Binder design notes: a helical minibinder against a response regulator receiver domain

The target is the response regulator receiver domain-containing protein from Maritalea mobilis.

Target sequence: MCMTNFISNSVLIVEDDPFVLMDACDAVASLGVECLVASDCESADSILQSRPCSCALLDFDLKQENSVPIAQQLATQGTPFCFVSGRSKQEILAATGFEAPVFTKPVNYAEIAETLLSST

Starting binder sequence: MSMQLMNIQKDLPKRLKGAKTKEEVIQIVKDAMNDVRALLIAQGEPEKDLIAESFETMAKLFQDYIIEQIEEAANN

Folding the sequences together gives this model.
Amino acid sequence: MCMTNFISNSVLIVEDDPFVLMDACDAVASLGVECLVASDCESADSILQSRPCSCALLDFDLKQENSVPIAQQLATQGTPFCFVSGRSKQEILAATGFEAPVFTKPVNYAEIAETLLSST
Amino acid sequence: MSMQLMNIQKDLPKRLKGAKTKEEVIQIVKDAMNDVRALLIAQGEPEKDLIAESFETMAKLFQDYIIEQIEEAANN
Repeated sequence: MCMTNFISNSVLIVEDDPFVLMDACDAVASLGVECLVASDCESADSILQSRPCSCALLDFDLKQENSVPIAQQLATQGTPFCFVSGRSKQEILAATGFEAPVFTKPVNYAEIAETLLSST
Repeated sequence: MSMQLMNIQKDLPKRLKGAKTKEEVIQIVKDAMNDVRALLIAQGEPEKDLIAESFETMAKLFQDYIIEQIEEAANN
């Protein structure tokens, strides 16, 4: 099997609620995987410029924006991701024209991260 | 994430609940961020900046939340 360069497994979580973010990071840490955190698109972009992530969990609704720009970037890079949202997949598609996997809140962050990591 | 880092992260909301002023909240967060960076340096963590920045993001979200609560209480 051709191996890529050594890269630590990491999960990017984009979320602006500190309590949700703590729960998500605890869940990801329970899998033995590094958790990288951003609360807006600018911060998420900065992290992605520093290193690739193994997958990402994106809250769709952020304080003053949605996370579609980061989702588009991840899709272009071939990085697995999903939206985690109170909105359905159909609502997000209707509002933005962007089709992506969506898990409707409430969610089990460990199960989602595990699913995304195993699809790679 | 080391157990020591997880403990700092889990203790932060508890420390912030005791704060009564914006200045106290800012100082608690600043101290926690300094503690995390010192820990990562002592552990020889090769990705210390990325890990610290993730903690700082979470810490600042808690900071904003608590300051909001303090300001709301002052208006009552």

Nothing here was tested at the bench: the structures and every effect on binding are a model's predictions.

1. The first mutant carries M58I, L61K and F62I, all on the binder's helix 3. In the starting design, M58 packs against the target's L21, M22 and C25, L61 against D16, P18 and S39, and F62 against P18, F19 and M22. The substitutions are predicted to destabilize the complex severely, and the start remains the best design so far. The model finds no reliable placement for the mutant, so its new contacts can't be read. Putting a charged lysine where a nonpolar leucine sat may contribute, but the three changes can't be separated.

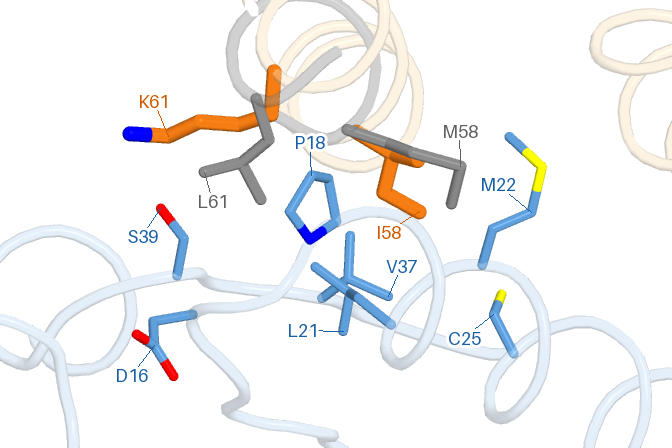
Close-up of M58I and L61K with the target's L21, M22, P18 and D16; old side chains are gray, new ones orange and target residues blue. In every panel, a dashed line is a polar contact in that particular model; the discussion ignores those that don't recur across predictions.

2. The next mutant combines I51R, S54W and M58Y, again on helix 3. I51 only grazes the target's E34. S54 packs on L36 and V37, and its side chain hydrogen-bonds to the backbone of V37. M58 sits on L21, M22 and C25. A large predicted loss follows, and none of the three is kept. The binding pose is again too uncertain to interpret. Tryptophan is far bulkier than serine and lacks its hydroxyl, which probably hurts at position 54, though the other two substitutions may share the blame.

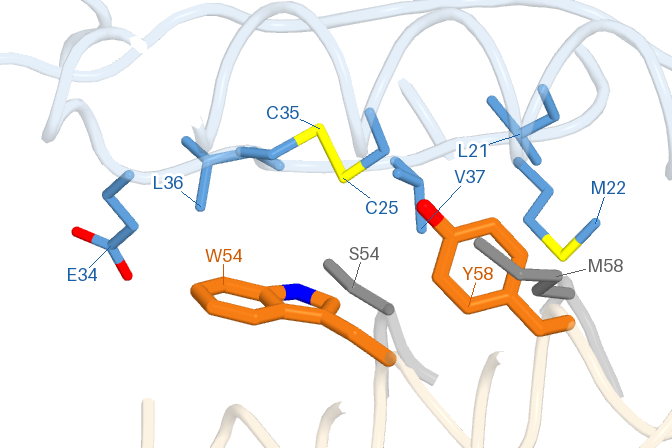
Close-up of S54W and M58Y with the target's L36, V37, L21 and M22.

3. This mutant has P13D on helix 1, E47D in a loop and F62Y on helix 3. P13 packs on the target's M22, E47 forms a salt bridge with R51, and F62 covers P18, F19 and M22. The mutant scores level with the best design so far, which stays unchanged. D13 still touches M22, D47 keeps the salt bridge and also packs on R51, and Y62 holds all three of its partners. Elsewhere, the binder's M6 gains D26 while L61 loses S39. Each new side chain keeps its predecessor's main contacts, which likely explains the small net effect.

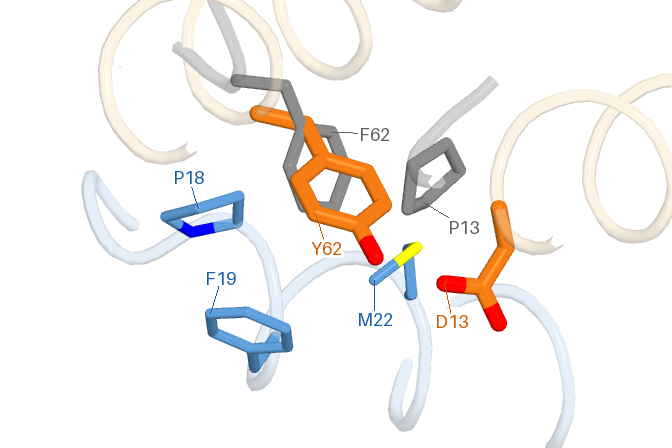
Close-up of P13D and F62Y with the target's P18, F19 and M22.

4. Here K10M on helix 1 joins S54Q and L61F on helix 3. K10 brushes the target's M22 and D26, S54 has its packing and hydrogen bond at L36 and V37, and L61 rests on D16, P18 and S39. The modelled interaction gets much weaker, so the start is retained. No trustworthy arrangement emerges for the new side chains. Glutamine and phenylalanine are both larger than the residues they replace, so crowding is a possible cause, but the mutant doesn't show which change matters.

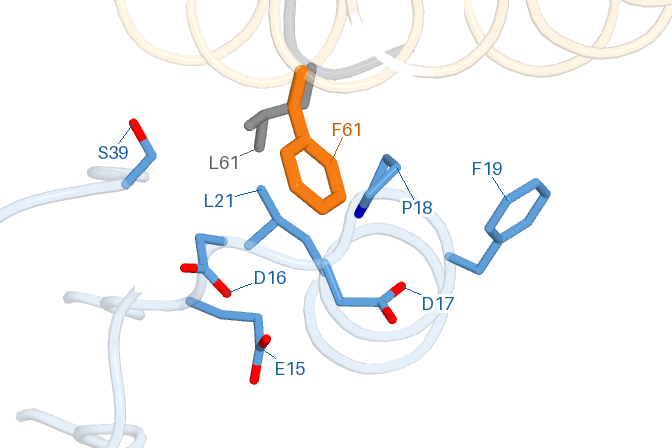
Close-up of L61F, laid onto the earlier design's pose, with the target's D16, P18 and S39.

5. L50V, S54G and M58V all shorten side chains on helix 3. L50 packs on the target's L36 and R51, S54 on L36 and V37 with its hydrogen bond to V37's backbone, and M58 on L21, M22 and C25. Affinity is expected to fall sharply, and the substitutions are dropped. The model can't place this mutant with confidence either. Lost contact area is a reasonable explanation for the group, without assigning the loss to any one position.

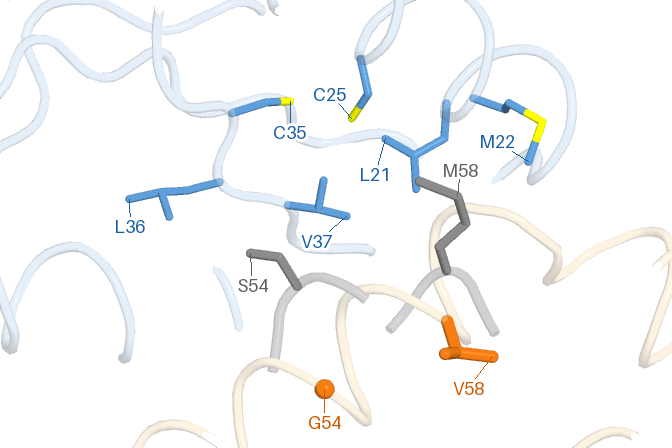
Close-up of S54G and M58V, laid onto the earlier design's pose, with the target's L36, V37, L21 and M22.

6. A32V on helix 2 is combined with M58L and F62L on helix 3. A32 has no steady contact with the target; M58 lies on L21, M22 and C25, and F62 on P18, F19 and M22. The mutant scores far below the best design so far, and nothing carries forward. Its predicted pose is unreliable. F62L removes an aromatic ring that had packed on the target's F19, a plausible weakness, but this combination alone can't isolate it.

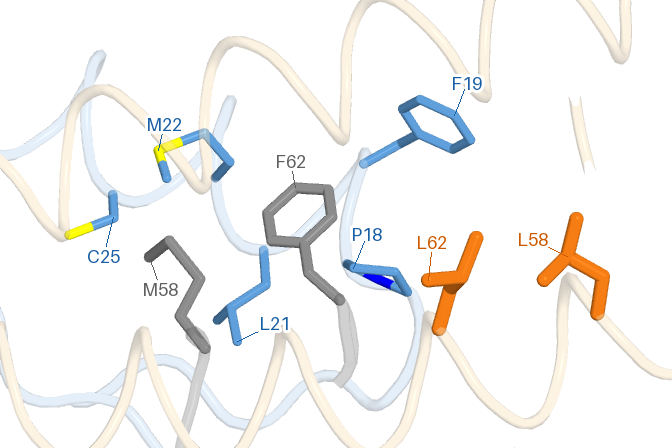
Close-up of M58L and F62L with the target's P18, F19, L21 and M22.

7. S54W, T57I and L61S alter three contact positions on helix 3. S54 engages L36 and V37, including the hydrogen bond to V37's backbone; T57 packs on V37 and A38; L61 packs on D16, P18 and S39. The complex is predicted to be strongly destabilized, leaving the start in place. The new contacts remain undefined. Serine at 61 is smaller and more polar than leucine, so lost nonpolar packing may play a part alongside the other changes.

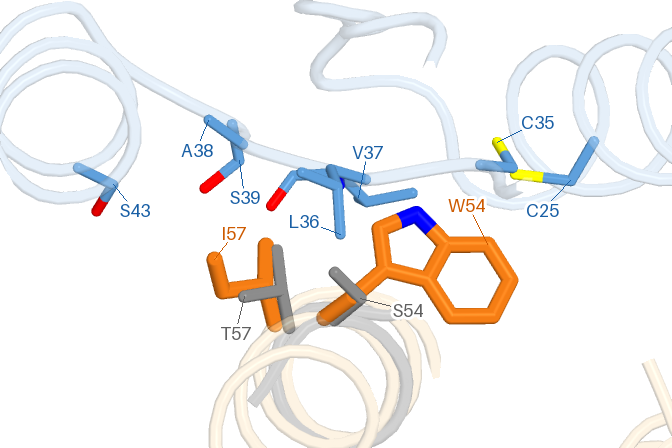
Close-up of S54W and T57I, laid onto the earlier design's pose, with the target's L36, V37, A38 and S39.

8. M58L now appears as a single substitution. M58 packs on the target's L21, M22 and C25. This mutant brings a clear predicted gain and becomes the best design so far, so L58 is carried forward. L58 keeps L21 and M22, picks up P18 and gives up C25, while the binder's T57 also reaches S39. Leucine's compact nonpolar shape may suit this patch better than methionine's longer chain. The result also shows that leucine at 58 is not enough, by itself, to cause the loss seen in mutant 6.

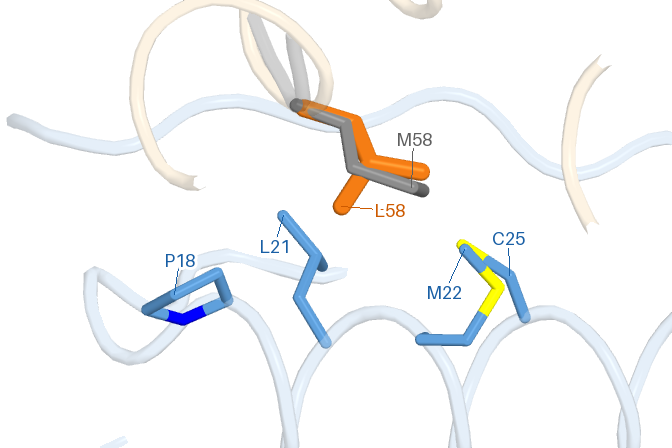
Close-up of M58L with the target's P18, L21, M22 and C25.

9. Q9W, E47H and L61A are added to the M58L design. Q9 on helix 1 grazes the target's M22, C25 and D26. E47 packs on and forms a salt bridge with R51, although it also lies near the like-charged E34. L61 still covers D16, P18 and S39. Predicted binding drops steeply, and the M58L design stays in front. The model offers no dependable pose. Alanine fills much less space than leucine, which could weaken the contact at 61, but all three positions are in question.

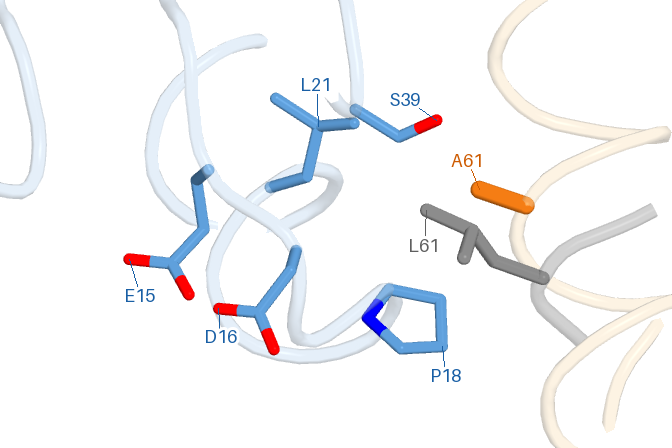
Close-up of L61A with the target's D16, P18 and S39.

10. Y65V tests one position near the end of helix 3, where Y65 packs on the target's F19. This single substitution produces a large predicted loss and is not kept. V65 has no clearly resolved contact. The likely reason is the missing aromatic ring: valine is too small to replace tyrosine's surface against F19.

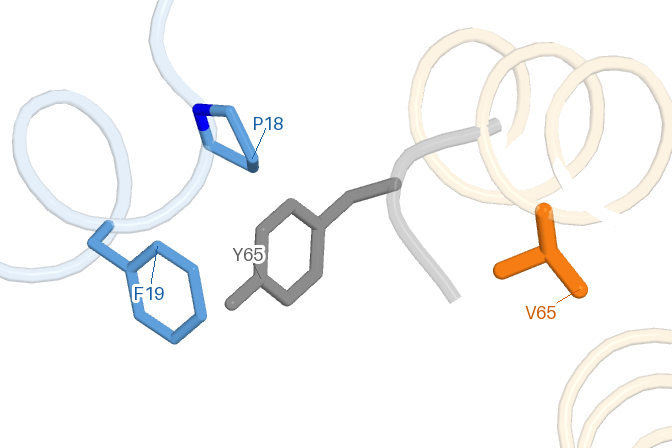
Close-up of Y65V, laid onto the earlier design's pose, with the target's P18 and F19.

11. S54G stands alone this time. S54 packs on the target's L36 and V37 and hydrogen-bonds through its side chain to V37's backbone. The mutant is predicted to bind far more weakly, so S54 stays. G54 merely skims V37, the whole pose shifts, and the binder's E47 loses its salt bridge with R51. Glycine has no side chain to make the hydrogen bond, which probably starts the trouble.

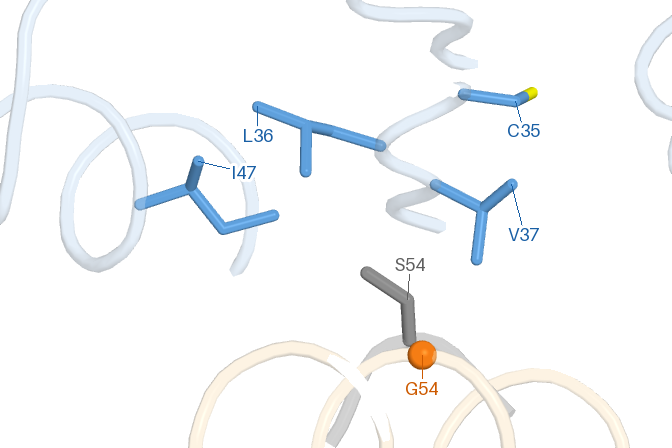
Close-up of S54G with the target's L36 and V37.

12. L61R also comes alone. L61 packs on the target's D16, P18 and S39. The substitution is expected to reduce affinity greatly, and L61 is retained. R61 gets no confident placement. D16 is acidic, yet a positive charge doesn't rescue binding here; the loss of leucine's nonpolar surface is the more likely problem.

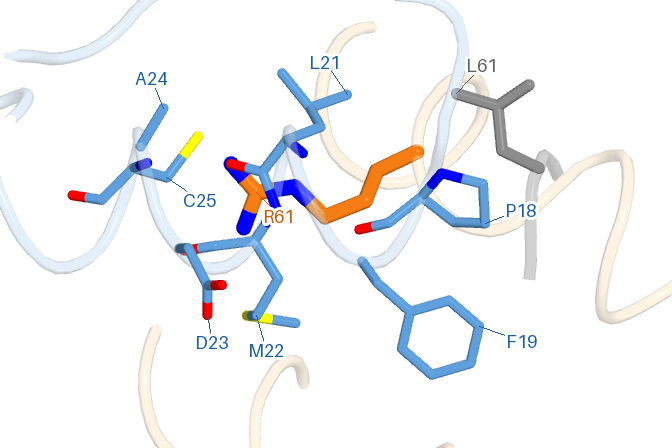
Close-up of L61R, laid onto the earlier design's pose, with the target's P18, L21 and M22.

13. Q9M and K17E on helix 1 are paired with I28L on helix 2. Q9 grazes the target's M22, C25 and D26; K17 and I28 have no steady target contact. The modelled interaction gets clearly stronger, and all three substitutions join M58L in the best design so far. M9 packs on M22, while E17 and L28 remain away from the target. The binder's M6 gains C25, K10 forms a salt bridge with D26, and L50 packs on L36, though T57 loses S39. Methionine's nonpolar chain plausibly suits M22 better than glutamine does, but the shares of the three changes are unknown.

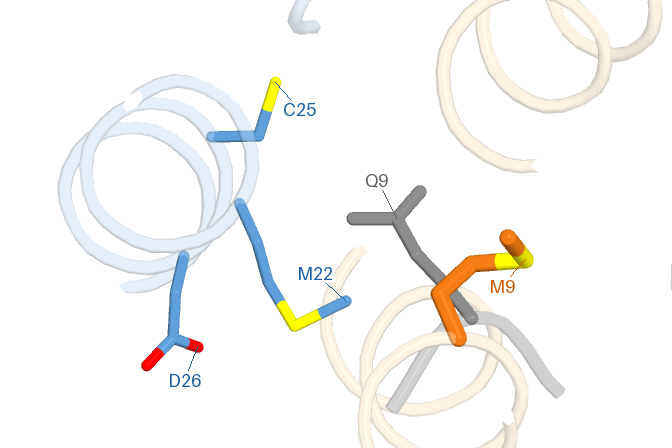
Close-up of Q9M with the target's M22, C25 and D26.

14. P13M, S54I and L58M are tried together. P13 packs on the target's M22; S54 packs on L36 and V37 and hydrogen-bonds to V37's backbone; L58 packs on P18, L21 and M22. This mutant falls far below the best design so far in predicted binding, and L58 stays. M13 keeps M22, I54 keeps only V37, and M58 loses P18. M6 gains M22, but L61 loses D16. Isoleucine's side chain can't form serine's hydrogen bond, a likely contributor within this mixed result.

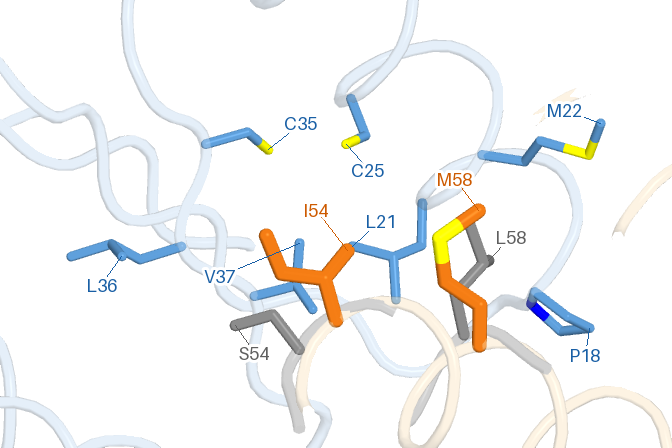
Close-up of S54I and L58M with the target's L36, V37, P18 and M22.

15. M3K changes a helix 1 residue with no steady target contact. Even so, it is predicted to destabilize the complex severely, and M3 is kept. K3 doesn't touch the target either, but the pose shifts and the salt bridge between the binder's E47 and the target's R51 disappears. The local contacts don't explain why this substitution has such a large effect.

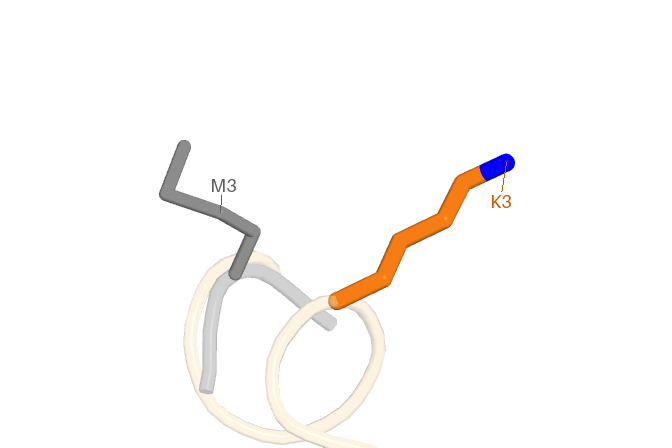
Close-up of M3K, with the old binder laid onto the new pose and no target residue close enough to be drawn.

16. M9Y and K10I on helix 1 accompany Y65L on helix 3. M9 packs on the target's M22, K10 packs on M22 and forms a salt bridge with D26, and Y65 packs on F19. A large predicted loss rules the mutant out. Y9 and I10 only skim M22, and L65 only skims F19. Isoleucine has no charge to pair with D26, so the lost salt bridge probably contributes, alongside the weaker contacts elsewhere.

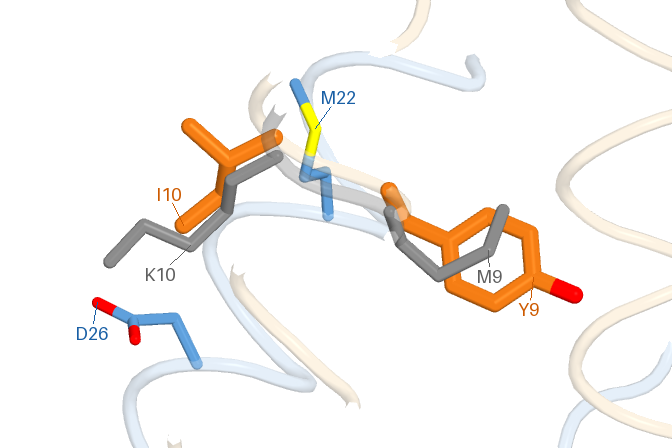
Close-up of M9Y and K10I with the target's M22 and D26.

17. E45D and E47Q in the loop are combined with L61E on helix 3. E45 lies near the like-charged E34 of the target, E47 packs on and salt-bridges R51, and L61 packs on D16, P18 and S39. Predicted affinity falls heavily, and the earlier residues remain. D45 has no steady contact; Q47 packs on and hydrogen-bonds to R51; E61 hydrogen-bonds to S39 and packs on it and P18. L50 gains I47 and S50, and F55 gains C25, but S54 and T57 lose their packing on V37. A charged glutamate is probably a poor substitute for nonpolar leucine at 61, though the loop changes may matter too.

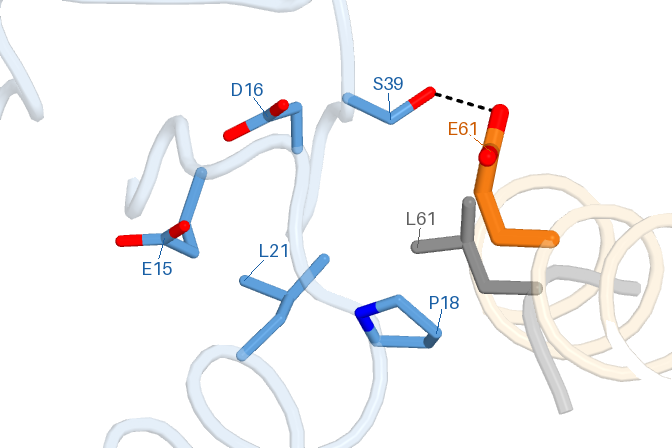
Close-up of L61E with the target's D16, P18 and S39.

18. E47D is now isolated. E47 packs on the target's R51 and forms a salt bridge with it. The mutant shows essentially no predicted change, so the best design so far keeps E47. D47 retains the salt bridge but not the packing; L50 gains I47 and S50, while T57 loses V37. Preserving the negative charge likely accounts for the tolerance.

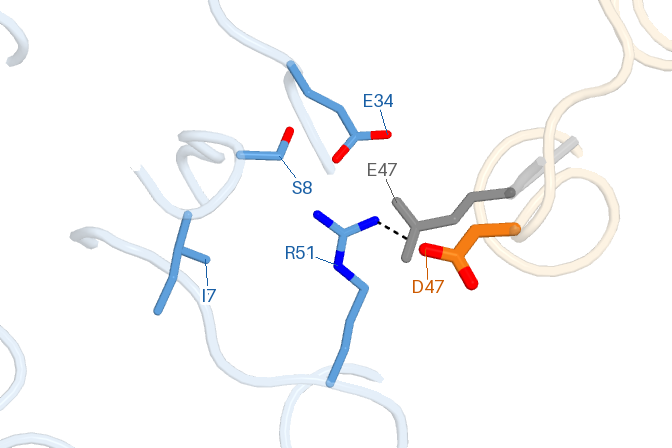
Close-up of E47D with the target's E34 and R51.

19. P13Y on helix 1 joins V25A and N34D on helix 2. P13 packs on the target's M22, whereas V25 and N34 make no steady target contact. The predicted gain is large, and all three substitutions enter the best design so far. Y13 packs on F19 instead of M22, while A25 and D34 remain off the target. M1 gains packing and a backbone-to-backbone hydrogen bond with C35, and M6 gains M22. Tyrosine's aromatic ring offers F19 a broad partner, a plausible part of the gain, but the helix 2 changes can't be excluded.

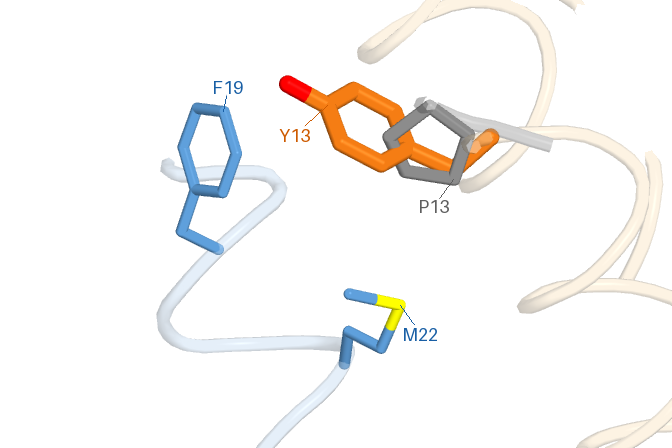
Close-up of P13Y with the target's F19 and M22.

The overall best is this last mutant, which combines M58L, Q9M, K17E, I28L, P13Y, V25A and N34D and is predicted to bind far better than the start.

Final binder sequence: MSMQLMNIMKDLYKRLEGAKTKEEAIQLVKDAMDDVRALLIAQGEPEKDLIAESFETLAKLFQDYIIEQIEEAANN

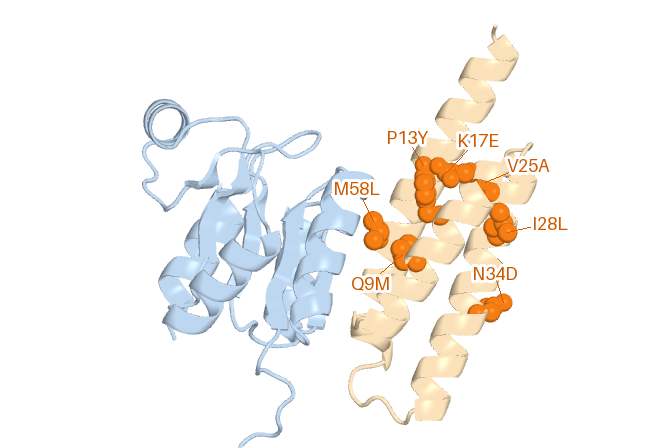
The whole final complex, with the target pale blue, the binder pale orange and the side chains that differ from the start shown as orange spheres.

What this target wants from a binder

The predictions favor a helix 3 that lays nonpolar side chains over the target's P18, F19, L21 and M22. Leucine at binder position 58 has the clearest support, since it improves the design alone. Leucine at 61 is also favored: arginine fails alone, and every other replacement tried there fails in combination. Keep an aromatic residue at 65 facing F19. At 62, phenylalanine is the safe choice; tyrosine appears tolerated, while the losses with isoleucine and leucine come from mixed mutants.

Position 54 favors serine, small and able to hydrogen-bond to V37's backbone. Glycine fails alone, and the bulkier replacements all fail in company. At 47, a negative charge facing R51 is favored, with glutamate and aspartate about equal.

On helix 1, methionine at 9 and tyrosine at 13 belong to improved designs, but their individual value is unproven. Lysine at 10 can pair with D26, and both nonpolar replacements occur in losing combinations. Keep methionine at 3: lysine there is predicted to be very costly, even though the contacts don't say why. Above all, avoid charge at 61, loss of the aromatic ring at 65 and loss of serine's side chain at 54.